Student: The target is a DUF4325 domain-containing protein from Alphaproteobacteria: MVVRALDHVRQCYSSADGAVINHVLRDAFAQDSKVTLSFDGVVDIPSSFVNAALVPLLDEVSFDWLKSHLAVVDANRQIADMVRRCLGNASRTNAA

The starting antibody Fv, numbered sequentially along each chain, is: VH: QVQLQESGPGLVKPSQTLSLTCSFSGFSLTNVFIKVGWIRQPSGKGLEWLAYILSSGDARYNPSLKSRLTISKDTSKNQVSLKITSVTAADTAVYFCARYRHLSFDYWGQGTLVTVSS VL: DIQMTQSTSSLSASVGDRVTITCRASQRVDVFLAWYQQKPGKAVKLLIYYAFLLRSGVPSRFSGSGSGTDYTLTISSLQQEDFATYFCQQSHGTPLTFGQGTKLEIK

Here is the predicted structure of the unmutated complex.
Amino acid sequence: MVVRALDHVRQCYSSADGAVINHVLRDAFAQDSKVTLSFDGVVDIPSSFVNAALVPLLDEVSFDWLKSHLAVVDANRQIADMVRRCLGNASRTNAA
Amino acid sequence: QVQLQESGPGLVKPSQTLSLTCSFSGFSLTNVFIKVGWIRQPSGKGLEWLAYILSSGDARYNPSLKSRLTISKDTSKNQVSLKITSVTAADTAVYFCARYRHLSFDYWGQGTLVTVSS
Amino acid sequence: DIQMTQSTSSLSASVGDRVTITCRASQRVDVFLAWYQQKPGKAVKLLIYYAFLLRSGVPSRFSGSGSGTDYTLTISSLQQEDFATYFCQQSHGTPLTFGQGTKLEIK
């Protein structure tokens, strides 16, 4: 199942934007074991977006689970690095 | 048609173990993104989260009561149970079970009053 | 532990008024905040999740806003059935914690 971020939000900037994407991803995972998140049309994303969109999933699943069930596509280097950094930081904090 | 219902003893003597059961319908505790939790409210006071349990069986507890709390599930019966050991009058409250989804408690039971009295 | 403070314990307003109820967190909770309505003899009802998302079936006169540590629940035109106690709750971390509640009384 593919979730295109800009189909659901006007931009990927705020925590509010991230909350909408988190809601959509949780509903998508209820229907499909693997979900693809596309950043088609997105230039960059701040940590505030990622901390609301993706990091809360670690409340229920591990970072390893996310790596095998969530694919991030159409992401430039900045987007990919921001996603990796925010999920990595949250994974270390949750383990403590 | 999500529904949760608490059942409990009503009255418990100090030092005994309080046992509560949450029976639910309209959802299954097999979804990795759903939890069932317990919240209590002493008369005229605020809400206190006690615990929740995931479909994996993993649990999280309020650390202020952690040594006295045990949460468990029976997935085939759609039930979640909570035990509180060594109760005192401070444990007198209305006890709610609730479904946790999208980082919030979206469905609550009506609550069951438990009084701890000699 | 993250403490949630609702500085107003009781609040009176008339039908049709715009009402705001505030909630402050002891540290950042971002969008990880919910609002609940509690009436005597009824199940607690979720109104707002992710700080601003309205739960399906909740009237559109309810809205949530805020960021960082300061959050508000707004009722744009108070109705008679809105007499209740309102609680905020953070889900940024465990233990999950609630505000003390704000009792809304309708004149």

Tutor: Every structure and binding effect here is a prediction, with no measurement behind it.

Student: What does the first step, VH S104A in CDR-H3, do?

Tutor: It gives a predicted gain and becomes the running best. Neither serine nor alanine keeps steady contact with the target, so the contacts don't explain why removing the hydroxyl helps.

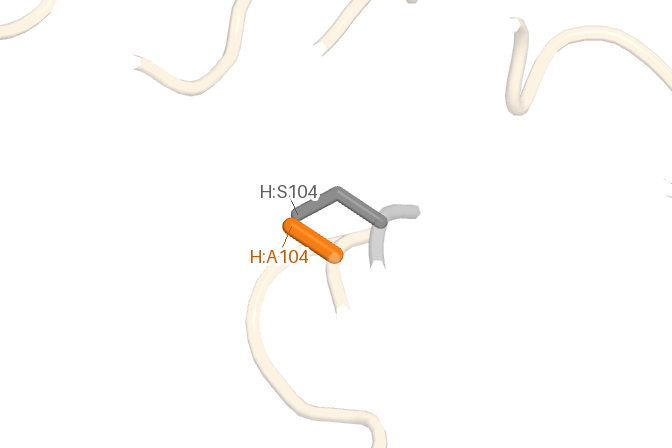
VH S104A, with no target residue near enough to draw; close-ups show old side chains in gray, new ones in orange and target residues in blue. Throughout, dashed lines are the polar contacts of just the one model drawn; a bond that most other predictions lack is treated as absent in the text.

Student: And VL V31Q, in CDR-L1?

Tutor: That is predicted to bind worse, so valine stays. Valine rests against target S15 and A19, while glutamine trades A19 for A16. A long polar side chain may suit this small, alanine-rich helical patch poorly.

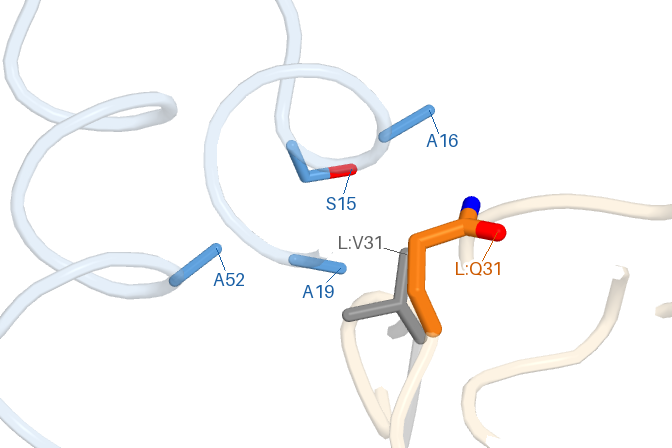
VL V31Q beside target S15, A16, A19 and A52.

Student: How about VH L103Y + VL H92L, in the two CDR3 loops?

Tutor: The pair brings a predicted loss and is dropped. VH L103 touches target R26; tyrosine keeps that contact, reaches P56, and hydrogen-bonds to R26, D59 and the P56 backbone. VL 92 has no steady contact either way, and VL Y50 stops leaning on target N22. The new bonds may not repay the cost of fitting a larger ring, though neither mutation is tested alone.

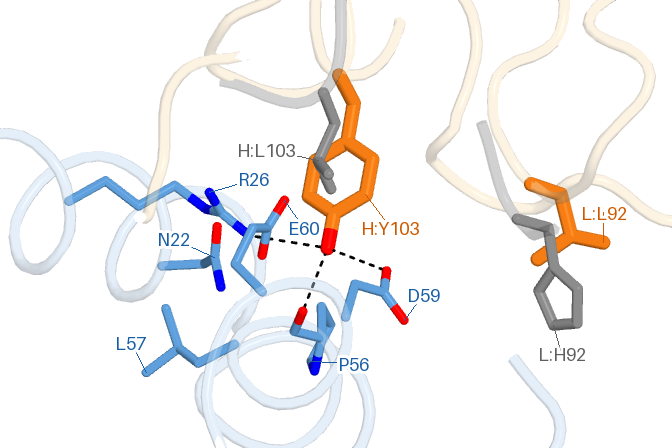
VH L103Y + VL H92L, with target residues including R26, P56 and D59.

Student: What happens with VH K35R + VL L53V, in CDR-H1 and CDR-L2?

Tutor: A large predicted loss, and neither is kept. In the running best, VH K35 forms salt bridges with target D59 and E60, and VL L53 lies against target H23. The variant cannot be placed reliably on the target, so there are no new contacts to explain the loss.

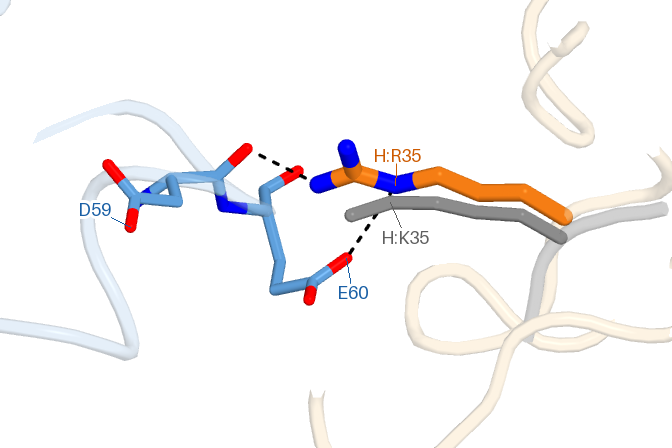
VH K35R with target D59 and E60.

Student: What about VH F33W + VL Y50F, in those same loops?

Tutor: This is predicted to bind far worse and is discarded. VH F33 nestles among target F29, L57, E60, V61 and W65, while VL Y50 hydrogen-bonds to target N22 and R26. Tryptophan might overfill that mostly hydrophobic pocket, and phenylalanine lacks tyrosine's hydroxyl, but the variant's placement is too uncertain to support either explanation.

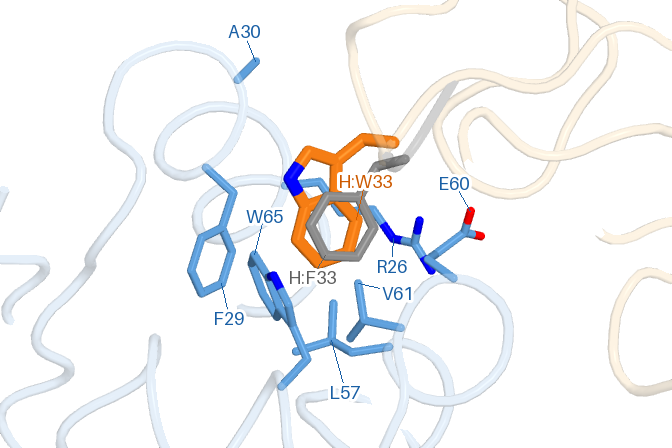
VH F33W among target residues including F29, L57, V61 and W65.

Student: How does VH K35P + VL F52I fare?

Tutor: Predicted binding is about the same, so the running best stands. Proline gives up the salt bridges, and isoleucine, in CDR-L2, loses phenylalanine's contacts with target A16, A19 and V20. Meanwhile VH N31 reaches target A30 and VH R60 hydrogen-bonds to the backbone of target D59, which may compensate.

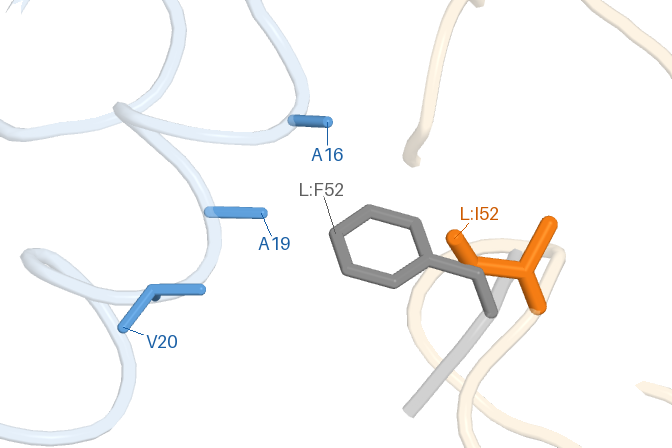
VL F52I near target A16, A19 and V20.

Student: And VL Y50V on its own?

Tutor: It makes little predicted difference and isn't carried forward. Tyrosine covers target A19, N22 and H23 and hydrogen-bonds to N22 and R26; valine retains only the A19 contact. That suggests those hydrogen bonds contribute little overall, perhaps because water can replace them.

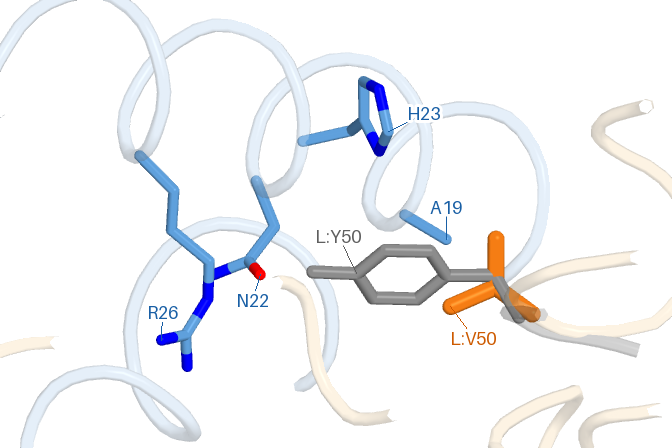
VL Y50V facing target A19, N22, H23 and R26.

Student: What comes of VL F32L + VL F52M?

Tutor: A predicted loss, so both rings stay. In CDR-L1, leucine at VL 32 keeps target P56 but loses A52. Methionine at VL 52 keeps target A16 but loses A19 and V20. Thinner hydrophobic contact is a plausible cause, although VL 52 lost its contacts in the VH K35P + VL F52I step without a net penalty.

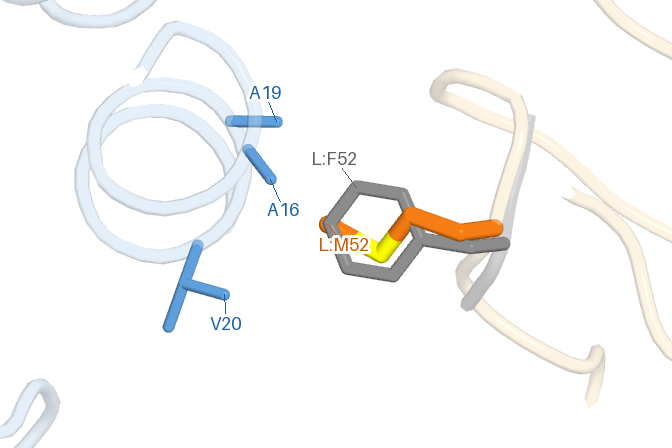
VL F52M alongside target A16, A19 and V20.

Student: And VL F32R + VL Y50Q?

Tutor: Together they are predicted to bind better, making a new running best. Arginine gives up target A52, keeps P56 and adds a salt bridge to D59. Glutamine retains only the hydrogen bond to target N22, and several neighbouring contacts shift. Pairing a positive charge with that acidic edge may drive the gain, but this step doesn't isolate it.

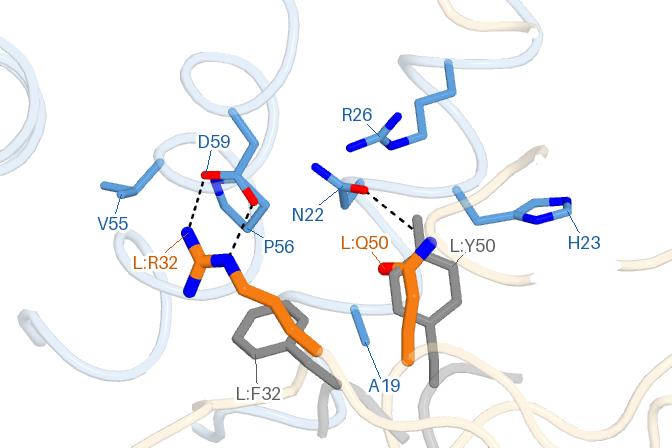
VL F32R + VL Y50Q, with target residues including N22, P56 and D59.

Student: What does VH K35N + VL Q50Y do from there?

Tutor: It yields a predicted gain, and both are carried forward. Asparagine replaces the salt bridge to target E60 with a hydrogen bond. The restored tyrosine again covers target A19, N22 and H23, keeping the N22 bond. Elsewhere, VH L54, R60 and L103 pick up target E60, the D59 backbone and P56 respectively, while a few other contacts lapse. Either mutation could be responsible.

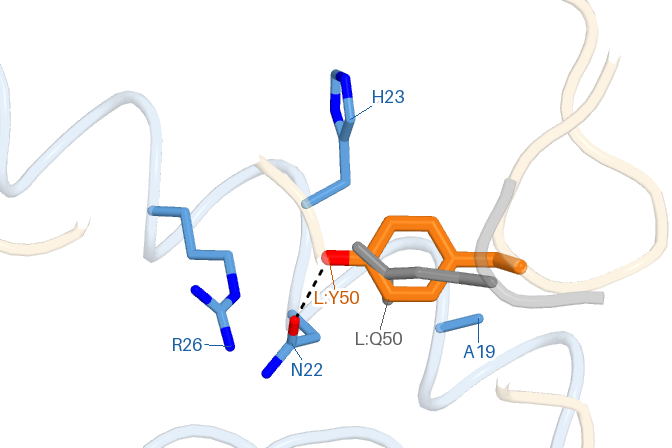
VL Q50Y against target A19, N22, H23 and R26.

Student: How about VH N35K + VH L54W, the latter in CDR-H2?

Tutor: That variant is predicted to bind worse and is set aside. Lysine restores the salt bridge to target E60, but tryptophan only grazes D59 and E60, where leucine sat against E60. VH R60 also loses its backbone bond, and VL L53 leaves target H23. The bulky ring may fit poorly here.

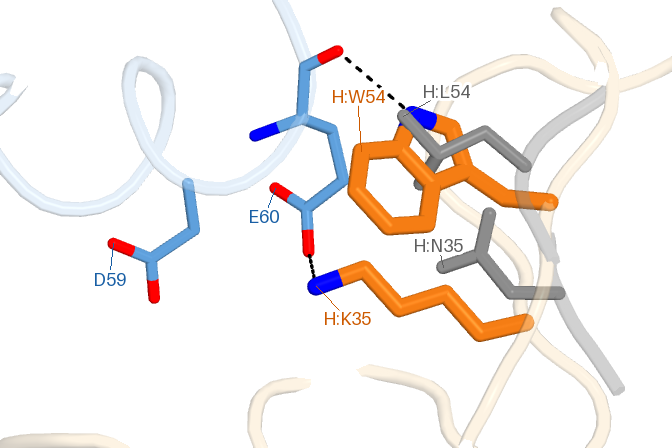
VH N35K + VH L54W near target D59 and E60.

Student: What about VH H102Y + VL S91R, in the CDR3 loops?

Tutor: The prediction is essentially level, so neither is adopted. Tyrosine preserves histidine's contacts with target H23 and R26 and its hydrogen bond to D27. Arginine forms a salt bridge with target D59, which serine merely brushed. However, VH L103 loses target R26 and VL L53 loses target H23, possibly cancelling any benefit.

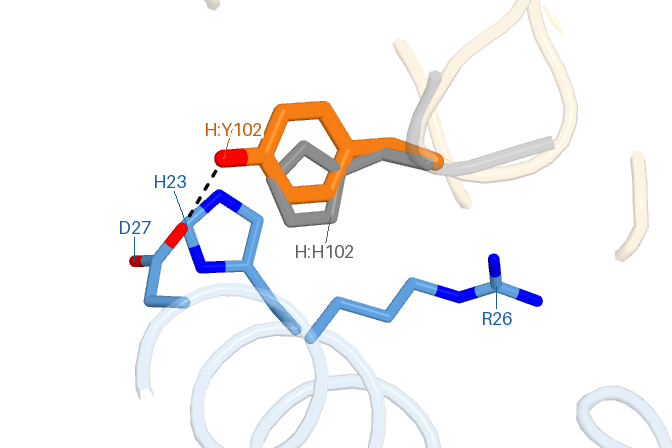
VH H102Y with target H23, R26 and D27.

Student: And VH N35L + VL V31I?

Tutor: There is no clear predicted gain or loss, and the running best remains. Leucine swaps the hydrogen bond to target E60 for nonpolar contact, while isoleucine extends from target S15 to A19 and A52. Against that, VH R60 loses its backbone bond. Added packing may roughly balance lost hydrogen bonding.

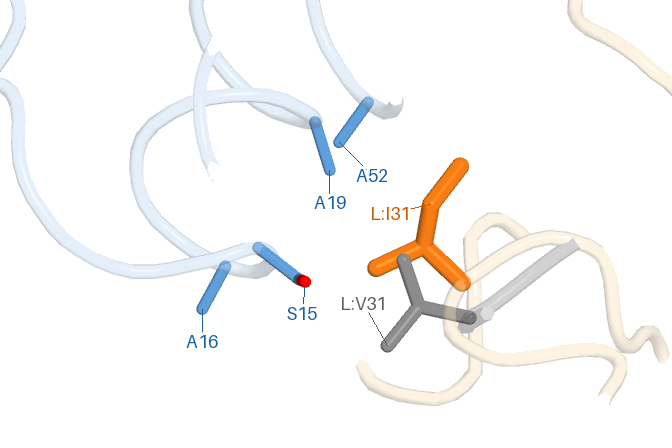
VL V31I next to target S15, A16, A19 and A52.

Student: What is the effect of VH N31T, in CDR-H1?

Tutor: It is predicted to bind about equally well, so asparagine stays. Threonine settles against target A30, which asparagine only skims, and VH V32 reaches target F29. These small additions seem to count for little.

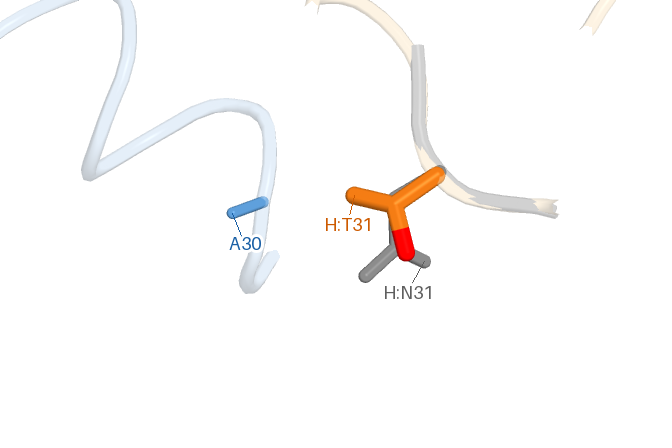
VH N31T beside target A30.

Student: How does VH N35Y + VL R32S turn out?

Tutor: The predicted loss is large, and the pair is rejected. Tyrosine still hydrogen-bonds to target E60, but serine loses both arginine's contact with target P56 and its salt bridge to D59. That points toward the missing arginine, though tyrosine's bulk could also contribute, and VH L103 loses target P56 too.

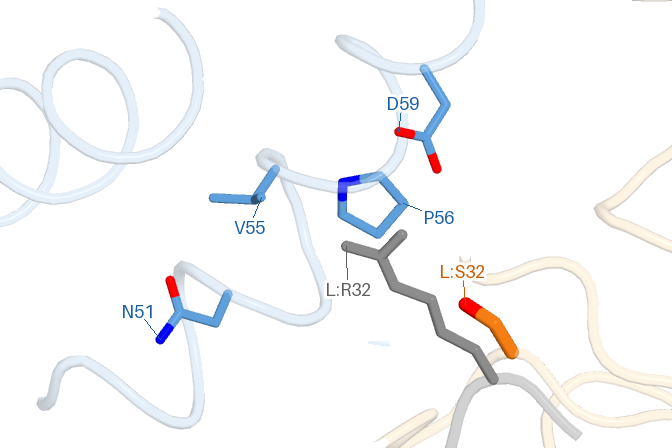
VL R32S with target N51, V55, P56 and D59.

Student: And VH L103W?

Tutor: This single mutation is predicted to bind far worse, so leucine stays. Leucine touches target R26 and P56, whereas tryptophan keeps only P56. VH F33, VL V31 and VL Y50 also lose packing against target W65, S15 and N22 respectively. A large ring probably wedges the surfaces apart, which would fit the earlier loss involving tyrosine here.

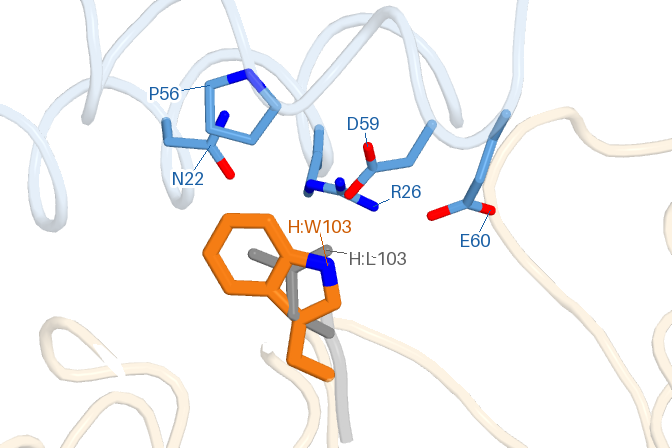
VH L103W amid target N22, R26, P56, D59 and E60.

Student: Which design ranks highest overall?

Tutor: The one carrying VH K35N + VH S104A + VL F32R, which is predicted to bind far better than the start and has a confidently modelled interface: VH: QVQLQESGPGLVKPSQTLSLTCSFSGFSLTNVFINVGWIRQPSGKGLEWLAYILSSGDARYNPSLKSRLTISKDTSKNQVSLKITSVTAADTAVYFCARYRHLAFDYWGQGTLVTVSS VL: DIQMTQSTSSLSASVGDRVTITCRASQRVDVRLAWYQQKPGKAVKLLIYYAFLLRSGVPSRFSGSGSGTDYTLTISSLQQEDFATYFCQQSHGTPLTFGQGTKLEIK

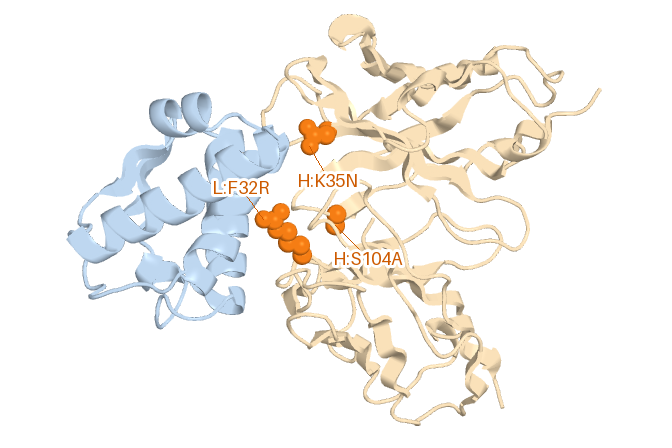
The final complex, with the target pale blue, the binder pale orange and side chains that differ from the start as orange spheres.

Student: So what does this target want from a binder?

Tutor: The predictions favor arginine at VL 32, lying on target P56 and pairing with D59, and leucine at VH 103, between target R26 and P56. They also favor alanine over serine at VH 104, for reasons the contacts don't reveal.

In the best model, VH F33 fills the hydrophobic pocket around target F29, L57, V61 and W65, while VH R101 and H102 offer charged and polar partners to target D27. Aromatic VL Y49, Y50 and F52 cover the target helix from A16 to H23, although VL 50 tolerates valine. Facing target E60, the best design has asparagine at VH 35 and leucine at VH 54; a positive charge there appears unnecessary.

The clearest things to avoid are tryptophan at VH 103 and glutamine at VL 31. Paired mutations also caution against tryptophan at VH 33 or VH 54, arginine or tyrosine at VH 35, and serine or leucine at VL 32. Overall, the predictions favor side chains that fit the available space, and extra contacts alone are no promise of a predicted gain.